Ribosome-binding factor A is a bacterial protein that helps the small ribosomal subunit mature. Its site here combines helices, strands and loops, with exposed nonpolar side chains bordered by charged ones.

Target sequence: MTSRRPHRIGEQIQKEISSLLTRGVKDPRIGFVTITGVDMTPDLHLAKVYYTVLGDETSRRDTEKGLKKAVPFLRHELGRRIRLRYTPDLMFVFDSTLDFGERIDNLLKQAAATRSEDDPEASPTD

The starting binder is a helical miniprotein of 93 residues: SSRGAAEAFLELAAELSRKVERAQREGLPASEIRLDPDDPAVRELRERHPTPLEIVEVLFEQARRAFARGEADAYLDFLDEQMRQAREWLARQ

Backbone model:
Amino acid sequence: MTSRRPHRIGEQIQKEISSLLTRGVKDPRIGFVTITGVDMTPDLHLAKVYYTVLGDETSRRDTEKGLKKAVPFLRHELGRRIRLRYTPDLMFVFDSTLDFGERIDNLLKQAAATRSEDDPEASPTD
Amino acid sequence: SSRGAAEAFLELAAELSRKVERAQREGLPASEIRLDPDDPAVRELRERHPTPLEIVEVLFEQARRAFARGEADAYLDFLDEQMRQAREWLARQ
Repeated sequence: MTSRRPHRIGEQIQKEISSLLTRGVKDPRIGFVTITGVDMTPDLHLAKVYYTVLGDETSRRDTEKGLKKAVPFLRHELGRRIRLRYTPDLMFVFDSTLDFGERIDNLLKQAAATRSEDDPEASPTD
Repeated sequence: SSRGAAEAFLELAAELSRKVERAQREGLPASEIRLDPDDPAVRELRERHPTPLEIVEVLFEQARRAFARGEADAYLDFLDEQMRQAREWLARQ
């Protein structure tokens, strides 16, 4: 059983990174990326951002290079959108096809659980 | 080619959405939510982008599983968001 606070911050990071990749980053190497999940370390210092790419192996390789180059920009923009004491490091991890299905399944289960929750600790400011 | 894959994804995702909604409305079994191998968008992915086709196949499988668990509405919300993101991405290319 994982803490709910890193999970909710991970969900927020997923939404913000997806938005930034779609609207903010203009690197032509980055194909169409779906963020399939974000795993936060308990201390909130690292966000593992899982993704997949619609495209061939060349598009996947180019996207990997573009995402790596974009990390400093994405981290900076994320810090402006999420009010944490300090912005977590970002690590992009490619999802294999087998892992992708499992992550979608977990995402759907988490969405159902989140709809039934009301947690006042979602954004610790102290 | 990333544009072609995203366009085919959008066509198949829209079809998937319609199949889930129809199965929900008509009380059809989850097995009716299946990929049509003769769909032009499926042929496009198969010929040019085998890896993206695998992704679409996973989306159909997850849709069937979500439908069987009574979670079709949550799945449709997820799919709608992915389609929205794909449309925005295409518009900026």

Initially, binder helix 1 lies against the target's Phe32 and Leu54, helix 3 runs from Leu54 past Phe100 to Asp105, and helix 4 stretches from Leu108 to Thr22. All structures and binding effects here are computational predictions, with no experimental measurement behind them. Each step mutates the best design so far, called the parent sequence.

The first step combines A5M, H49R and Y75F. Binder Ala5 rests on target Leu54, Tyr75 rests on target Leu108, and the loop residue His49 has no steady partner. Predicted affinity falls. The variant cannot be placed reliably on the target, and no single mutation can be blamed.

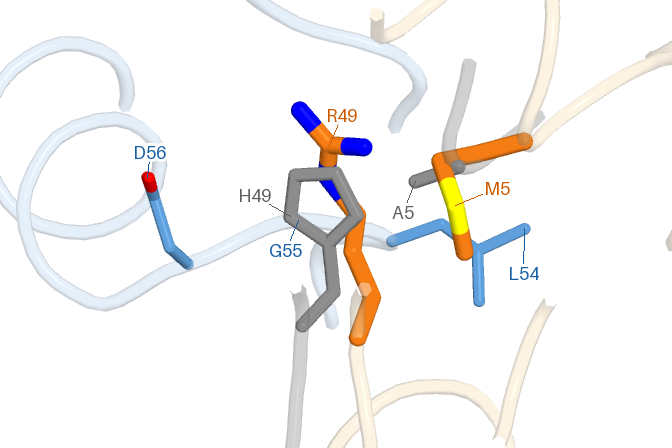
A5M and H49R near target Leu54, Gly55 and Asp56, with old side chains in gray, new ones in orange and target residues in blue. Each close-up shows one of several predicted models, with close polar atoms joined by dashes; the text follows the consensus of the predictions, so the two can differ.

Next comes E71L, at a helix 4 glutamate with no lasting target contact. The mutation is expected to enhance affinity and enters the parent sequence. Leu71 only grazes target Leu108 and Ala112, but binder Gln62 gains a hydrogen bond to the Gly101 backbone, Gln82 bonds to Thr34, and Phe78 reaches Phe100. Removing a charge beside a nonpolar patch may let the helices settle closer.

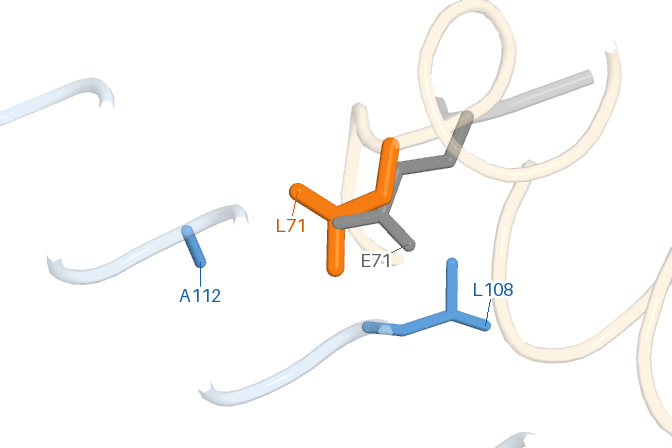
E71L beside target Leu108 and Ala112.

S2N and Q85L follow. Binder Ser2 has no regular partner, while Gln85 lies against target Ser18, Thr34 and Ile35 and hydrogen-bonds to the Ile35 backbone. The pair is expected to reduce affinity and is dropped. Asn2 bonds to target Ser59, and Leu85 touches Ser18 and Phe32. Leucine's side chain cannot make the backbone bond, a plausible cost, though contacts with target Leu54 and Phe100 also slip elsewhere.

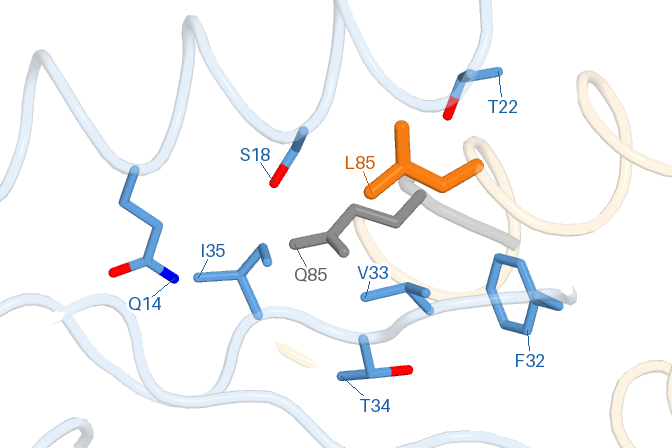
Q85L among target Ser18, Thr22, Phe32, Thr34 and Ile35.

Step four makes R69K, Q85M and R92M. Binder Arg69 forms a salt bridge with target Asp105, Gln85 has the contacts just described, and Arg92 lies against target Thr22 and the like-charged Arg23. Predicted affinity declines. Met92 keeps touching Arg23 without the repulsion, but Met85 retains only Ser18, and Lys69 loses the bridge and sits near the positive Lys109. The lost polar bonds may outweigh the relief.

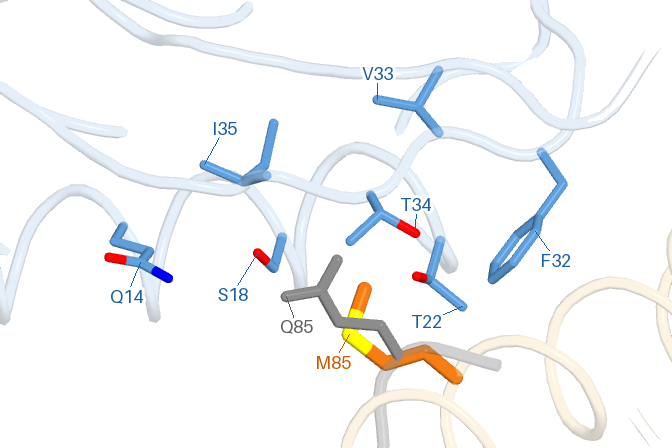
Q85M with target Ser18, Thr34, Ile35 and their neighbors.

Step five brings P52D, Y75L and E88A. Binder Pro52, in helix 3, touches target Leu54; Tyr75 covers Ile104 and Leu108; and Glu88 meets Thr22 and pairs with Arg23. Predicted affinity rises sharply, and all three join the parent sequence. Asp52 keeps Leu54 and adds a hydrogen bond to the target's Gly55 backbone, while Leu75 and Ala88 merely brush Leu108 and Thr22. Binder Ser2 now bonds to Ser59, and Leu71 meets Lys109. The new bond or a reseating allowed by smaller side chains could be responsible, but the credit is shared.

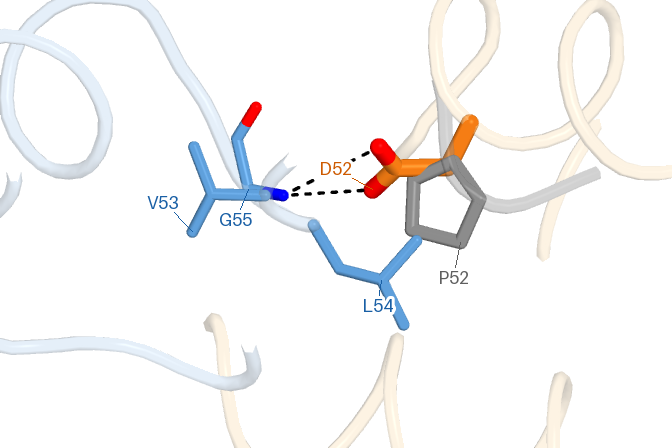
P52D beside target Val53, Leu54 and Gly55.

A74I and F78V alter helix 4, where Ala74 faces target Ala111 and Ala112, and Phe78 spans Ile104, Leu107 and Leu108. Together they are expected to reduce affinity greatly. No dependable complex emerges. Valine probably cannot fill the ring's place, and both new residues are beta-branched, which helices tend to disfavor.

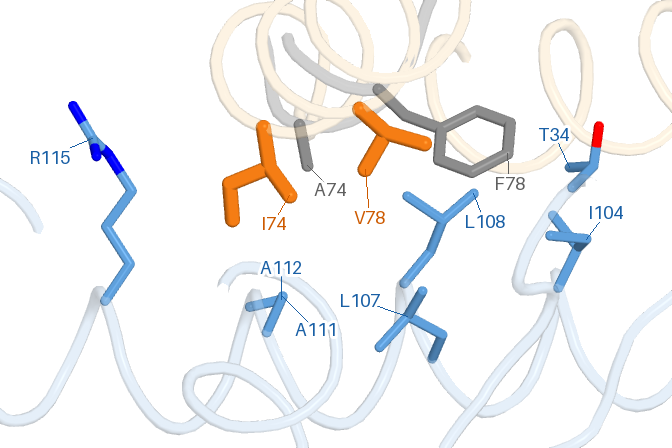
A74I and F78V facing target Ile104, Leu107, Leu108, Ala111 and Ala112.

Step seven tries S2T, D73K and A86K. Binder Ser2 bonds to target Ser59, Asp73 forms a salt bridge with Arg115, and Ala86 sits on Phe32. Predicted affinity falls steeply, and the binding geometry becomes uncertain. One lysine would presumably repel Arg115, and the other would bring charge to a nonpolar contact.

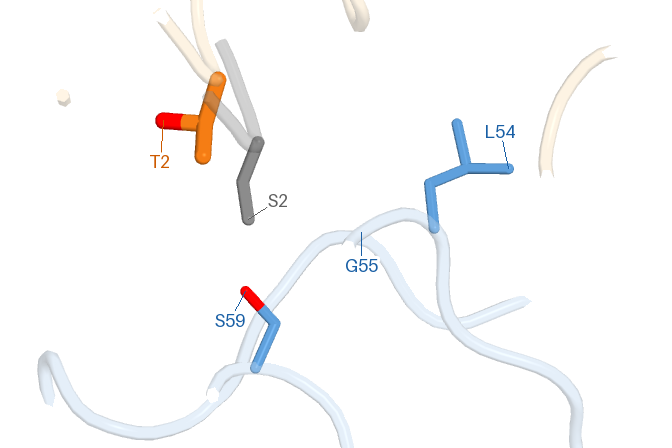
S2T, superimposed on the parent's pose, near target Leu54, Gly55 and Ser59.

Then come A6K, D73E and D77E. Binder Ala6 lightly touches target Leu54, and both aspartates pair with Arg115. A large fall in affinity is predicted, with no trustworthy placement. The glutamates preserve charge, so their extra length, or a lysine beside Leu54, may be the difficulty.

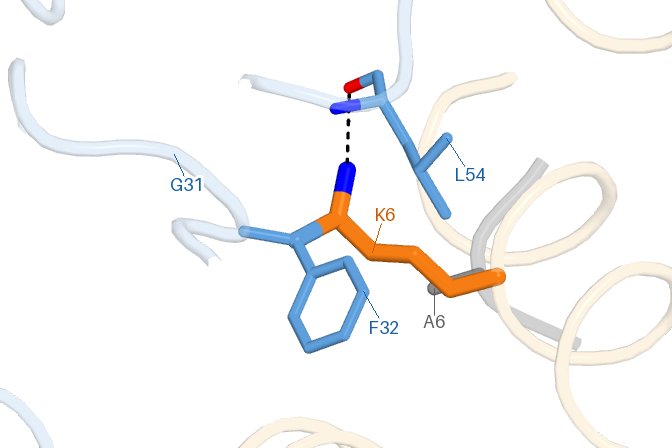
A6K near target Gly31, Phe32 and Leu54.

Step nine pairs R69E with A74Y. Binder Arg69 bridges to target Asp105 but lies near Lys109, and Ala74 contacts Ala111 and Ala112. Predicted affinity is essentially unchanged, so the parent sequence stays. Glu69 swaps partners, pairing with Lys109 while lying near the like-charged Asp105. Tyr74 extends its contacts to Arg115, but binder Asp73 and Asp77 lose their bridges to it. Gains and losses apparently cancel.

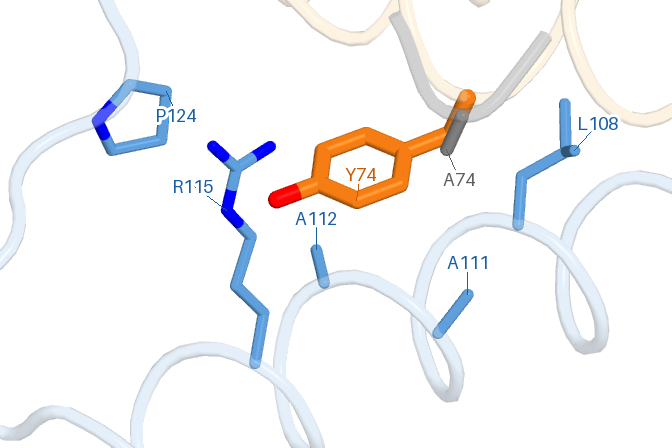
A74Y beside target Leu108, Ala111, Ala112 and Arg115.

R69K returns with L71K, replacing the binder's partner for Asp105 and the leucine resting on target Lys109. This combination is expected to reduce affinity substantially. Lys69 again fails to bridge, and Lys71 lies against Lys109 and Ala112. Positive charge gathered around Lys109 is a likely cause.

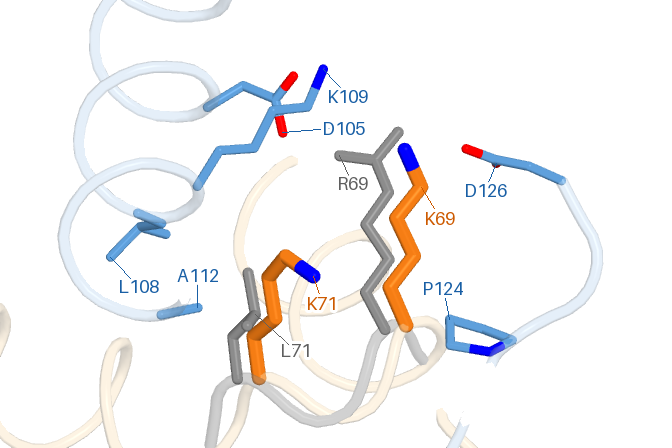
L71K and R69K near target Asp105, Leu108, Lys109 and Ala112.

D73I and A74M replace a binder aspartate paired with target Arg115 and the alanine facing Ala111 and Ala112. Predicted affinity drops markedly. Ile73 finds no steady partner, and Met74 touches only what alanine did. Binder Leu71 also leaves Lys109, and Trp89 loses its bond to the Ile30 backbone. Unlike in step nine, a salt bridge seems to go without compensation.

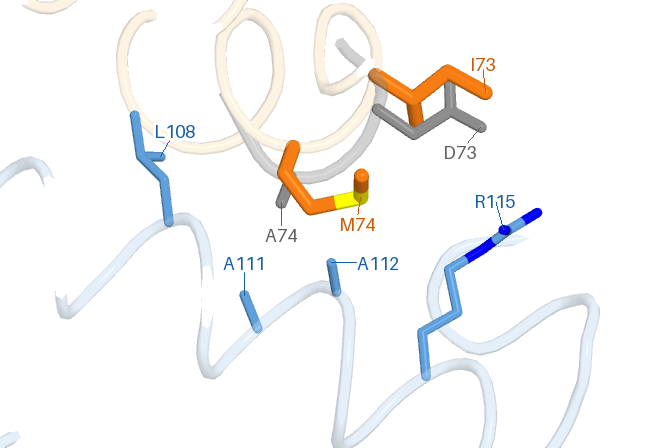
A74M and D73I opposite target Leu108, Ala111, Ala112 and Arg115.

V58F enlarges the helix 3 valine that rests on target Phe100. It is expected to reduce affinity severely. The variant has no convincing bound arrangement, suggesting that a second ring does not fit here.

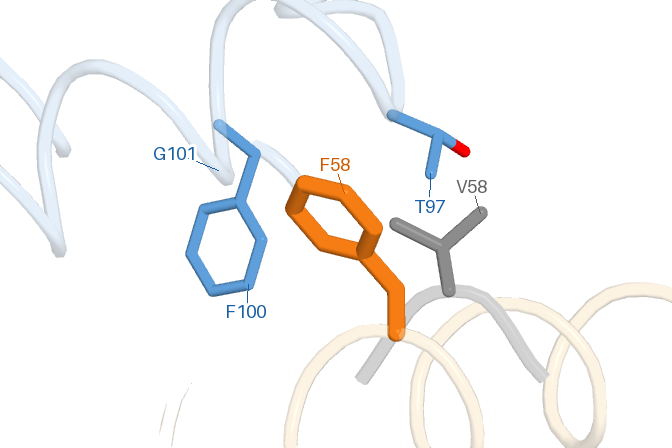
V58F near target Thr97, Phe100 and Gly101.

F9I changes the helix 1 ring that touches both Phe32 and Leu54 of the target. Predicted affinity plunges, and the complex cannot be modelled with confidence. Isoleucine is also hydrophobic, so the ring's reach and flat shape probably matter.

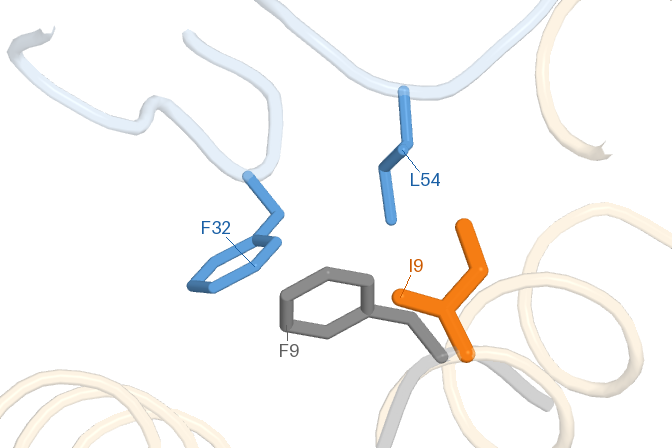
F9I, overlaid on the parent's pose, with target Phe32 and Leu54.

D52T replaces the aspartate that contacts target Leu54 and the Gly55 backbone. Predicted affinity falls a long way. Thr52 keeps both interactions, so local contacts do not explain the result. Farther off, the binder loses its Asp73 bridge to Arg115 and its Ala74 contact with Ala111, perhaps through a shift in seating.

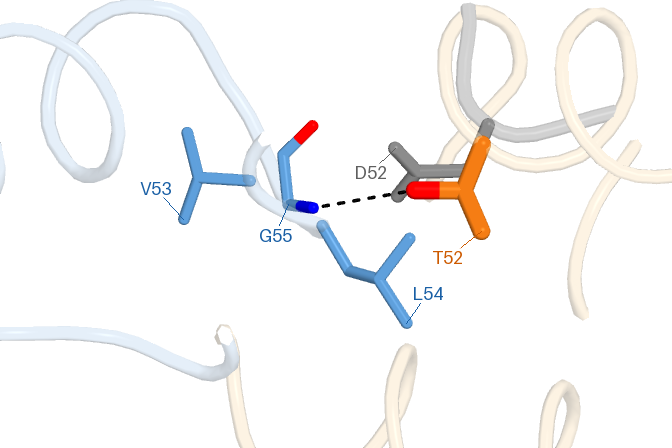
D52T alongside target Val53, Leu54 and Gly55.

D52W and R69N change that same aspartate and the arginine bridging to target Asp105. They are expected to reduce affinity strongly. The bound position is left unresolved. Tryptophan may crowd the target loop, and asparagine cannot form a salt bridge.

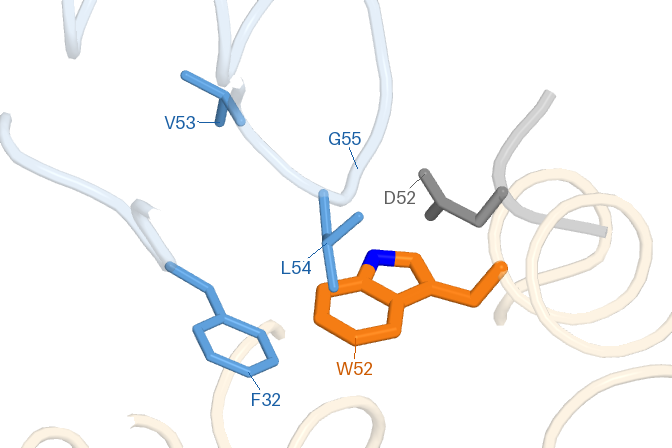
D52W near target Phe32, Val53, Leu54 and Gly55.

Step sixteen combines A6V and R84M. Binder Ala6 just reaches target Leu54, and Arg84 has no consistent target contact. Predicted affinity rises, and both mutations are kept. Val6 lies against Phe32 and Leu54, while binder Ala5 lets go of Leu54 and Met84 still has no steady partner. Better filling of the nonpolar patch is the likelier reason, although valine is not tested alone.

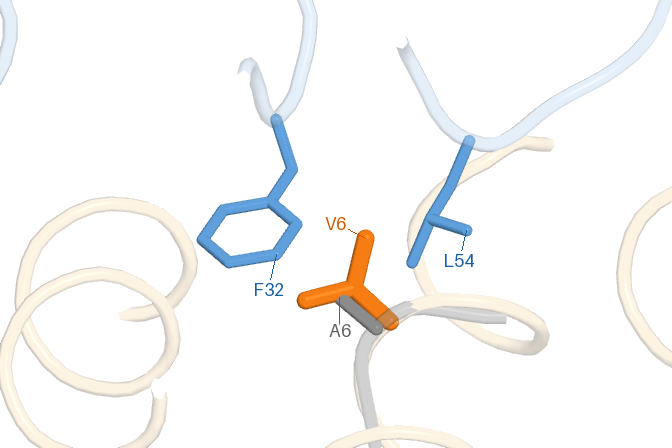
A6V beside target Phe32 and Leu54.

The best design carries A6V, P52D, E71L, Y75L, R84M and E88A. Its interface is confidently modelled, and its predicted affinity is far above that of the starting binder.

Final sequence: SSRGAVEAFLELAAELSRKVERAQREGLPASEIRLDPDDPAVRELRERHPTDLEIVEVLFEQARRAFARGLADALLDFLDEQMMQARAWLARQ

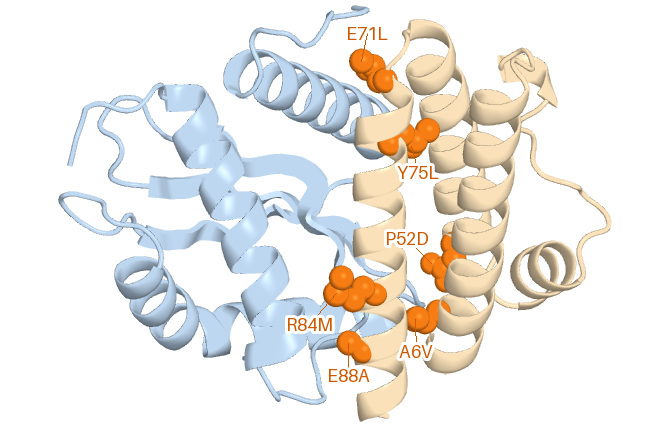
The whole final complex, with the target pale blue, the binder pale orange and side chains that differ from the start as orange spheres.

Against this target, the predictions favor well-fitted nonpolar side chains on the exposed hydrophobic patches. Target Phe32 and Leu54 suit an aromatic ring at binder position 9 and a modest hydrophobe at 6, with Ala86 and Trp89 also covering Phe32. Target Phe100 takes aliphatic residues, the binder's Ile55 and Val58. Binder Phe78 covers Ile104, Leu107 and Leu108, and leucine is preferred to glutamate at nearby position 71.

Around these patches, the predictions favor aspartate at binder position 52 by the target's Gly55 backbone, and retain Gln82 by Thr34 and Gln85 by Thr22 and Phe32. Binder Asp73 and Asp77 pair with Arg115, and Arg69 with Asp105, although Glu69 with Tyr74 does about as well.

The clearest things to avoid are isoleucine at binder position 9, phenylalanine at 58 and threonine at 52, each tested alone. Combined mutations also argue, less directly, against shrinking Phe78, making position 85 nonpolar, and placing lysine near the target's Lys109, Arg115 or nonpolar patches.